Client: The target is the minor capsid protein from Clostridium innocuum.

Target sequence: MMSPRFLRPHQIAIRYRLGEDDSGKLKEASAIIKYVKVDETYGIKLSKRGITSDDKALITIDCNDFIADKKLVEKVSNAETEFSIHVDDTIVYNDKEYLITSVSNINPLRDKPEFIEIICQ

Starting minibinder: QHHPHLSGLFGRAYAIYRRVVEALFELKKRLGPEALERVAREAFEEMRRILARMGIEVAPEDFEEMARNVESQ

The predicted pose of the binder on its target:
């Protein structure tokens, strides 16, 4: 059963790191991802459970139903056509920037992930 | 209830959605299409109210998507 898009109504951008250029300057690229869920209440709910954390938001991606302007890969070979999601990349949502602190592949029944959970601060 | 291994607001909302849809699939075995559509509309409307209390707004056009998902399966 695929999750419904009305539960994932949000659009984000990700600025992902590619390494350094010849002068030592950090190289980055950007991608847009549609039909995700951004939960900005995540940090507040951790605090209510007595968990100390600087994490603020949880982003959920249904691996079987999202739209992006580039292909999601584990390691980017061509930044014009590919993007990746890793710790220390930046999420942009509603003019806010979040630093990714955790990326989890959620696959309760199969080898391939059904969801990606991004925790960010 | 929430989906096993899913966190946060999405996990809780998806668990509710799954429970409703699974119940409607069991009723599909016993109901004709008009009766199922009426029951499904009532169930999804109640779910919409529950989601709204959690801070999740469901647009009217999304209501039709919910009904189609039950009918197509």

Consultant: Every structure and binding effect discussed here is predicted, not measured.

Client: The first variant changes binder Phe10 to Asp and Leu51 to Phe. Phe10, in helix 1, rests against target Ser3, Leu7, Arg8, Lys37, Thr60 and Phe115. Leu51, in helix 2, only grazes target Phe6 and Leu7.

Consultant: It is a far poorer predicted binder, with no reliable placement on the target. Replacing a well-surrounded aromatic ring with a small charged group is probably costly, though the changes are not separated.

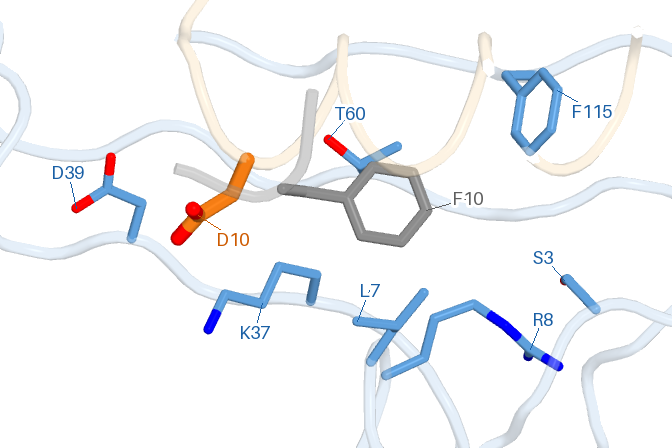
Phe10 to Asp near target Leu7, Arg8, Lys37 and Phe115, with the old side chain gray, the new one orange and target residues blue. Only one of the repeated predictions is pictured each time, with dashes for its possible hydrogen bonds; the description keeps to bonds found in a majority of the models.

Client: What about Leu9 to Thr with Met66 to Ser? Leu9, in helix 1, touches target Lys37 and Asp39, and its backbone hydrogen-bonds to Asp39. Met66, in helix 3, meets target Phe6.

Consultant: The score is about level, so the parent sequence stays. Thr9 keeps the backbone bond and adds hydrogen bonds to target Asp39 and Lys45. Ser66 hardly reaches target Phe6, though binder Phe63 now does. A polar gain may offset lost packing.

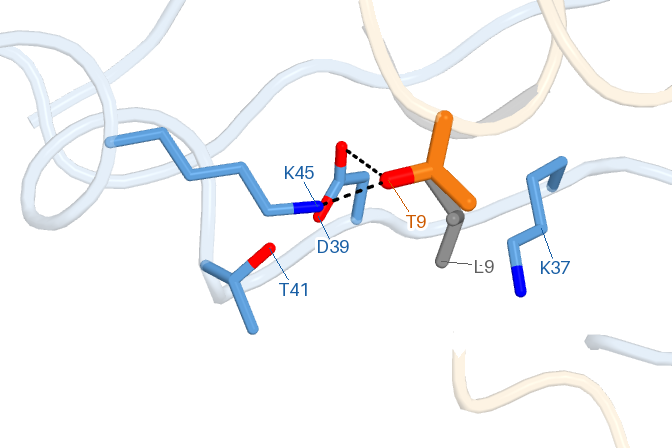
Leu9 to Thr beside target Lys37, Asp39 and Lys45.

Client: And Ala13 to Leu with Arg18 to Asn, both in helix 1? Ala13 touches target Leu7, and Arg18 target Met1.

Consultant: This variant is inferior by the score. Leu13 still meets target Leu7 and binder Met47 reaches target Phe6, but Asn18 scarcely contacts target Met1, and binder Tyr14, Tyr17 and Val21 lose their interactions with it. The hold on the target's N-terminus seems to loosen.

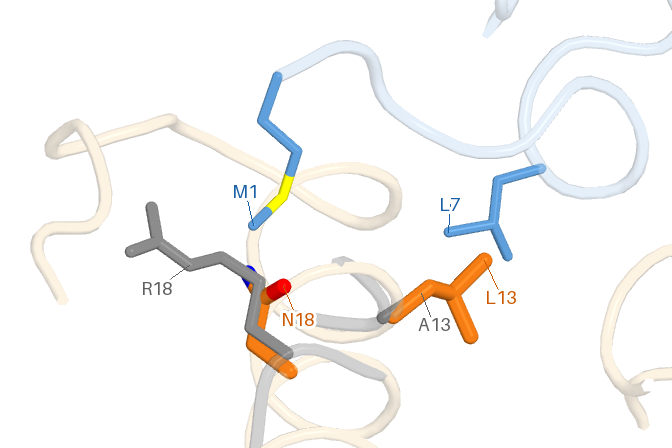
Ala13 to Leu and Arg18 to Asn, with target Met1 and Leu7.

Client: Suppose Gly8 goes to Asp and Tyr14 to Trp. Gly8, in the opening loop, skims target Asp39 and Leu58. Tyr14 lies against target Ser3, Pro4, Leu7 and Phe115 and hydrogen-bonds to the Met1 backbone.

Consultant: The result is a much poorer predicted binder. Asp8 forms a salt bridge with target Arg49, but binder Leu9 loses its backbone bond to target Asp39. Trp14 lies along target Met1 to Pro4, away from Leu7 and Phe115. Either change could be displacing the binder.

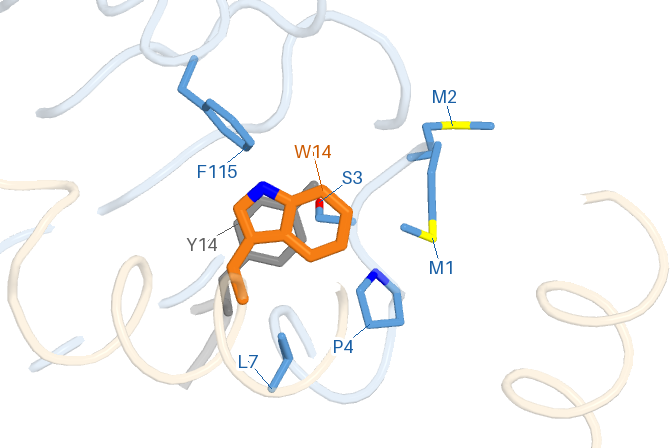
Tyr14 to Trp among target Met1 to Pro4, Leu7 and Phe115.

Client: How about Tyr14 to Leu with Leu6 to Tyr? Leu6, in the opening loop, sits against target Ile106 and Phe115.

Consultant: By the score, that is far inferior. Tyr6 keeps target Phe115 but not Ile106, Leu14 gives up target Pro4 and the Met1 bond, and binder Ser7 loses its hydrogen bonds to target Glu117. Tyrosine may crowd the loop, while leucine covers less than a ring.

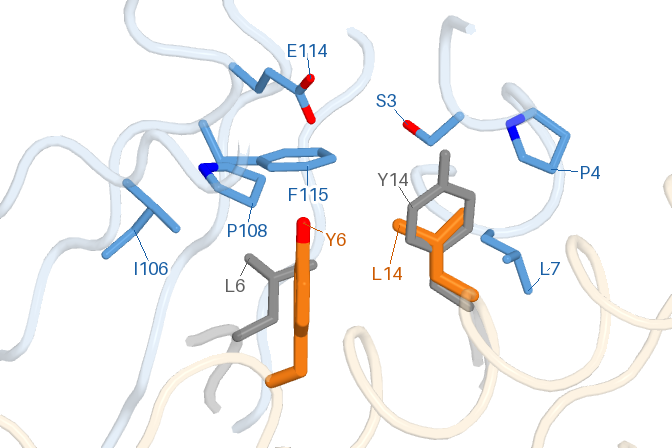
Tyr14 to Leu and Leu6 to Tyr, near target Pro4, Leu7, Ile106 and Phe115.

Client: What if Leu9 to Thr is paired with Leu51 to Phe? Leu9 contacts target Lys37 and Asp39, while Leu51 is at the fringe of target Phe6 and Leu7.

Consultant: This is a better predicted binder and becomes the parent sequence. Thr9 touches target Lys37 and hydrogen-bonds to Asp39 and Lys45, while Phe51 settles against target Phe6 and Leu7. A hydroxyl plausibly suits the charged patch and a larger ring the hydrophobic one, though neither is tried alone.

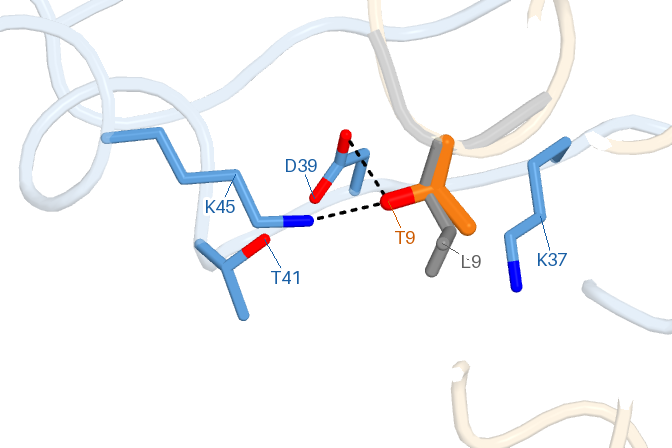
Leu9 to Thr, with target Lys37, Asp39 and Lys45.

Client: From there, what about Pro4 to Glu and Thr9 to Tyr? Binder Pro4, in the opening loop, touches target Ile106 and Asn107, and Thr9 has those hydrogen bonds.

Consultant: It is a poorer predicted binder. Glu4 retains only target Asn107. Tyr9 touches target Lys37 but loses the bonds to Asp39 and Lys45, probably because its hydroxyl sits too far out.

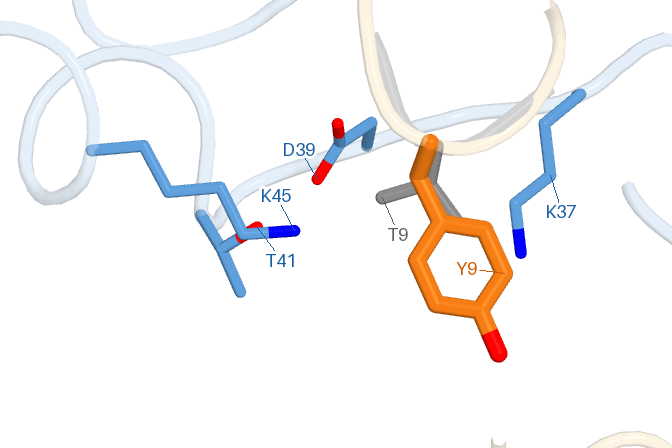
Thr9 to Tyr beside target Lys37, Asp39 and Lys45.

Client: And Tyr14 to Phe with Val58 to Ile? Tyr14 bonds to the target Met1 backbone, and Val58, in the loop before helix 3, touches target Phe6.

Consultant: Predicted binding is essentially unchanged, and neither change is kept. Phe14 loses that bond but holds the ring contacts and adds target Met2, while Ile58 still meets target Phe6. The hydroxyl appears dispensable.

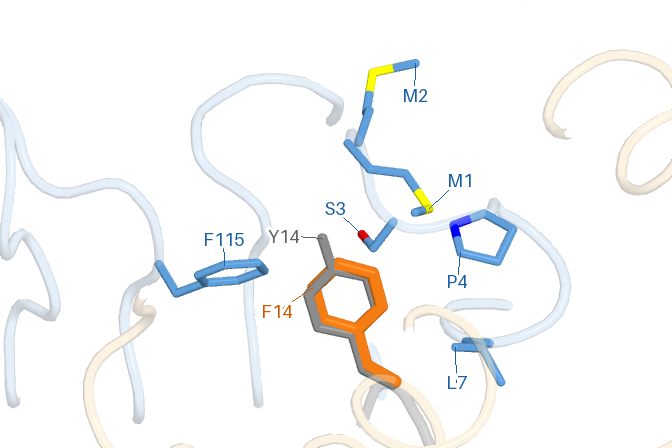
Tyr14 to Phe among target Met1 to Pro4, Leu7 and Phe115.

Client: Next come Glu57 to Asp and Asp62 to Glu. Loop residue Glu57 brushes target Phe6, and Asp62, in helix 3, rests on it.

Consultant: The pair is inferior by the score. Asp57 has no lasting target contact, and Glu62 still touches target Phe6. Such small contact differences do not explain the decline.

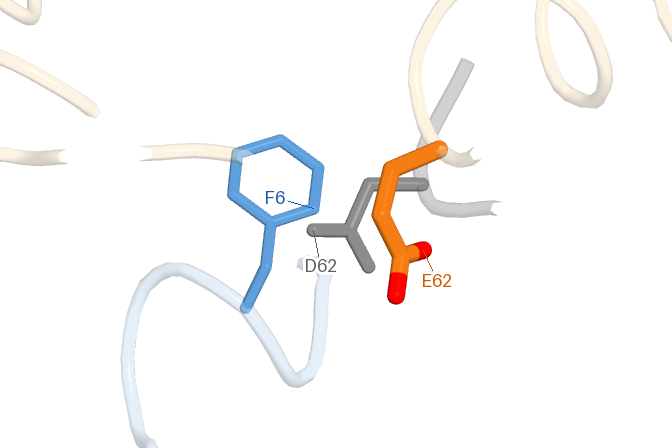
Asp62 to Glu next to target Phe6.

Client: What happens with Pro4 to Ile and Ile56 to Val? Binder Pro4 meets target Ile106 and Asn107, and loop residue Ile56 meets target Leu7.

Consultant: They make a poorer predicted binder. Ile4 shifts to target Phe115, and the shorter Val56 hardly reaches target Leu7. Losing proline's rigidity or thinning the hydrophobic cover could be responsible.

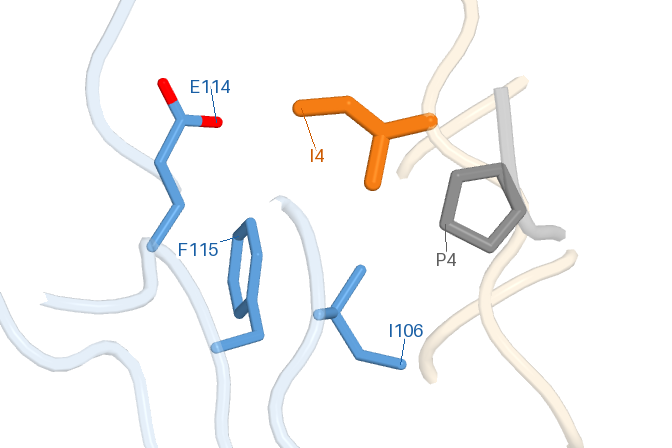
Pro4 to Ile near target Ile106, Glu114 and Phe115, with the old binder laid onto the new pose.

Client: How do Leu6 to Tyr and Tyr14 to Leu fare on this parent sequence? Leu6 still touches target Ile106 and Phe115, and Tyr14 the target's N-terminal stretch and Phe115.

Consultant: Again they are far inferior by the score. Tyr6 makes no persistent contact, Leu14 misses target Met1 and Pro4, and binder Thr9 loses a hydrogen bond to target Asp39. Binder Arg18 gains a bond to the target Met1 backbone and a salt bridge with Glu114, apparently too little to replace the lost packing.

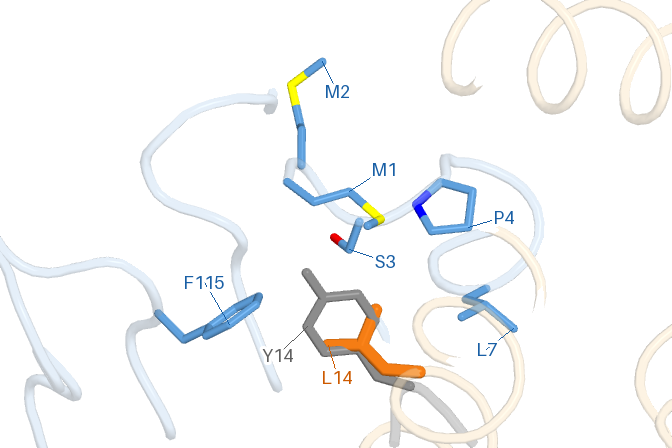
Tyr14 to Leu, with target Met1, Pro4, Leu7 and Phe115.

Client: Consider Asp62 to Trp and Glu65 to Arg in helix 3. Asp62 touches target Phe6, and Glu65 target Pro4.

Consultant: That gives a poorer predicted binder. Trp62 spans target Pro4 and Phe6, but Arg65 has no stable contact. Removing negative charge near target Arg5 may be unfavorable.

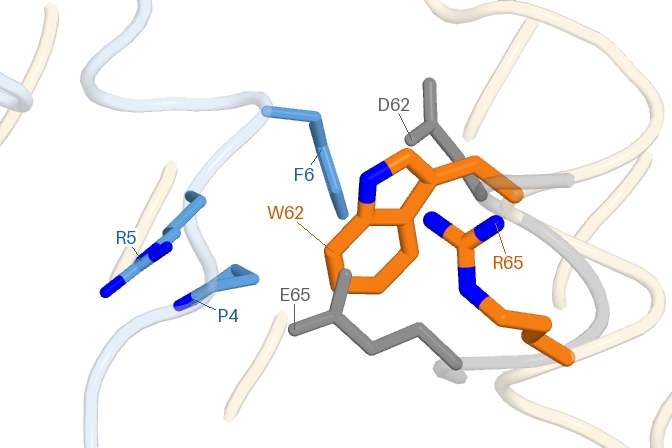
Asp62 to Trp and Glu65 to Arg, near target Pro4, Arg5 and Phe6.

Client: What about Ser7 to Lys with Tyr14 to Phe? Ser7, in the opening loop, hydrogen-bonds to target Glu117 through backbone and side chain, while Tyr14 bonds to the target Met1 backbone.

Consultant: This variant is superior by the score and is the new parent sequence. Lys7 keeps the backbone bond, forms a salt bridge with target Glu117 and touches Tyr42. Phe14 covers target Met1 through Pro4, Leu7 and Phe115. Binder Glu65 bonds to the target Arg5 backbone, and binder Met47 replaces Met66 against target Phe6. The charge pairing is a plausible contributor, but it is not isolated.

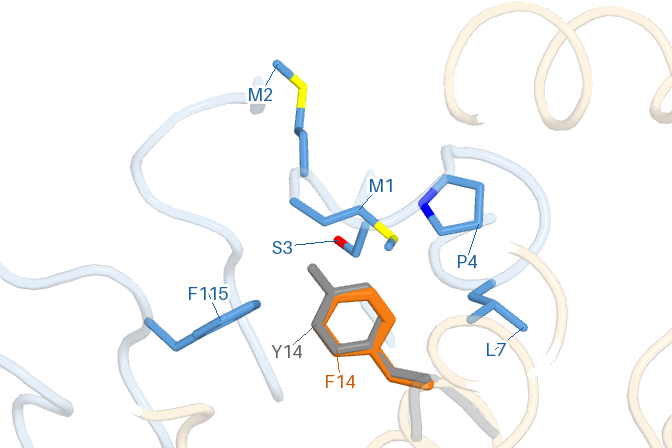
Tyr14 to Phe, with target Met1 to Pro4, Leu7 and Phe115.

Client: And Val21 to Ala with Glu22 to Arg, in helix 1? Val21 contacts target Met1, which Glu22 only brushes.

Consultant: It comes out a poorer predicted binder. Ala21 still meets target Met1, Arg22 makes no consistent contact, and binder Met66 displaces Met47 at target Phe6. Alanine may cover the methionine less well, but the contacts give no clear cause.

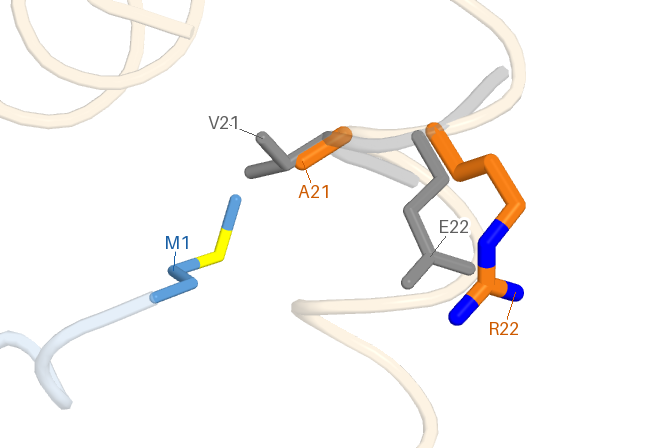
Val21 to Ala and Glu22 to Arg beside target Met1.

Client: Suppose Gly8 goes to Leu and Phe10 to Gln. Gly8 skims target Asp39, Tyr42 and Leu58, and Phe10 nestles among target residues including Leu7, Arg8 and Phe115.

Consultant: The variant is far inferior by the score, and no dependable binding arrangement emerges. Glutamine likely cannot replace the ring, and the loop may need glycine's small size or flexibility.

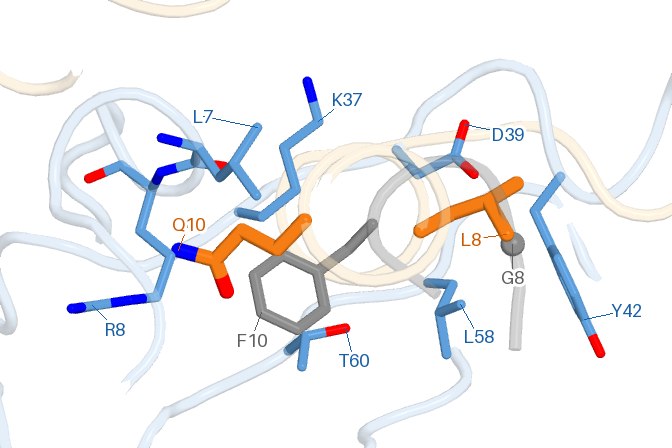
Phe10 to Gln and Gly8 to Leu near target Leu7, Arg8, Asp39 and Leu58, with the variant laid onto the earlier design's pose.

Client: How about Lys7 to Arg and Phe14 to Tyr? Lys7 pairs with target Glu117 and touches Tyr42, and Phe14 lies along the target's N-terminus.

Consultant: The outcome is a poorer predicted binder. Arg7 keeps the salt bridge and bonds to target Ser104 but leaves Tyr42. Tyr14 regains the bond to target Met1, and binder Met66 again supplants Met47 at target Phe6. Extra hydrogen bonds need not help, perhaps because they cost packing or desolvation.

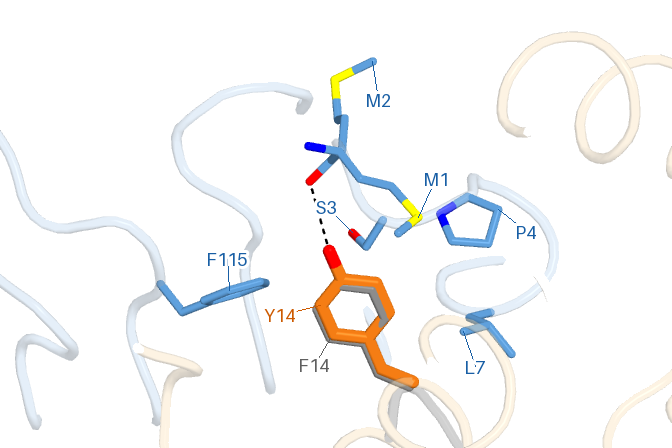
Phe14 to Tyr among target Met1 to Pro4, Leu7 and Phe115.

Client: What of Leu6 to His with Met47 to Trp? Leu6 contacts target Ile106 and Phe115, and Met47, in helix 2, target Phe6.

Consultant: This is a far poorer predicted binder, with no trustworthy docked structure. Histidine may be too polar for its hydrophobic neighbors, or tryptophan too bulky for its place.

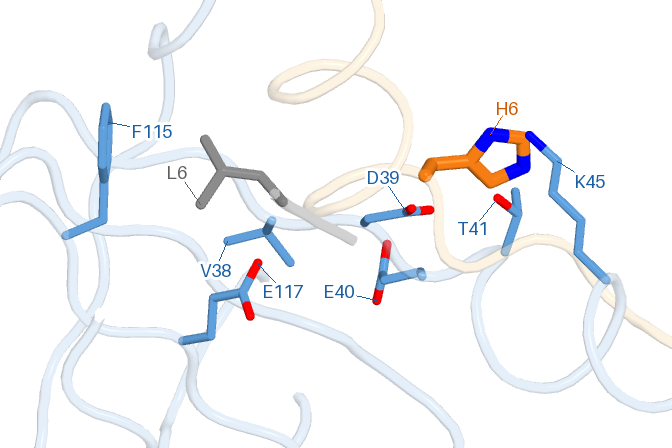
Leu6 to His near target Asp39, Phe115 and Glu117, with the variant laid onto the earlier design's pose.

Client: Which design is best overall?

Consultant: The one carrying Ser7 to Lys, Leu9 to Thr, Tyr14 to Phe and Leu51 to Phe. It is a far better predicted binder than the start, with a confidently modelled interface.

Final sequence: QHHPHLKGTFGRAFAIYRRVVEALFELKKRLGPEALERVAREAFEEMRRIFARMGIEVAPEDFEEMARNVESQ

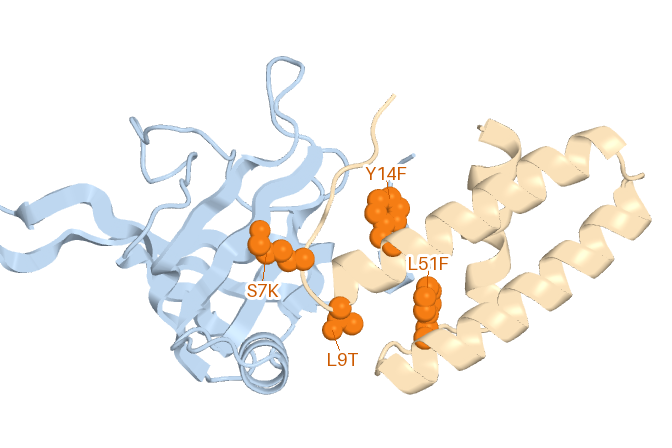
The final complex, with the target pale blue, the binder pale orange and side chains that differ from the start as orange spheres.

Client: So what does this target want from a binder?

Consultant: The predictions favor a hydrophobic center: binder Leu6 against target Ile106 and Phe115, Phe10 beside target Leu7 and Phe115, and a phenyl ring at position 14 along the target's N-terminus. Binder Met47, Phe51, Ile56 and Val58 cover target Phe6 and Leu7, while Tyr17, Arg18 and Val21 hold target Met1.

At the edges, they favor binder Lys7 for target Glu117, a short hydroxyl-bearing Thr9 for target Asp39 and Lys45, and Glu65 near target Arg5.

They disfavor variants with polar residues at binder position 10, Tyr or His at 6, Leu or Trp at 14, or Asp or Leu in place of Gly8. Since all changes come in pairs, these single-position preferences remain inferences.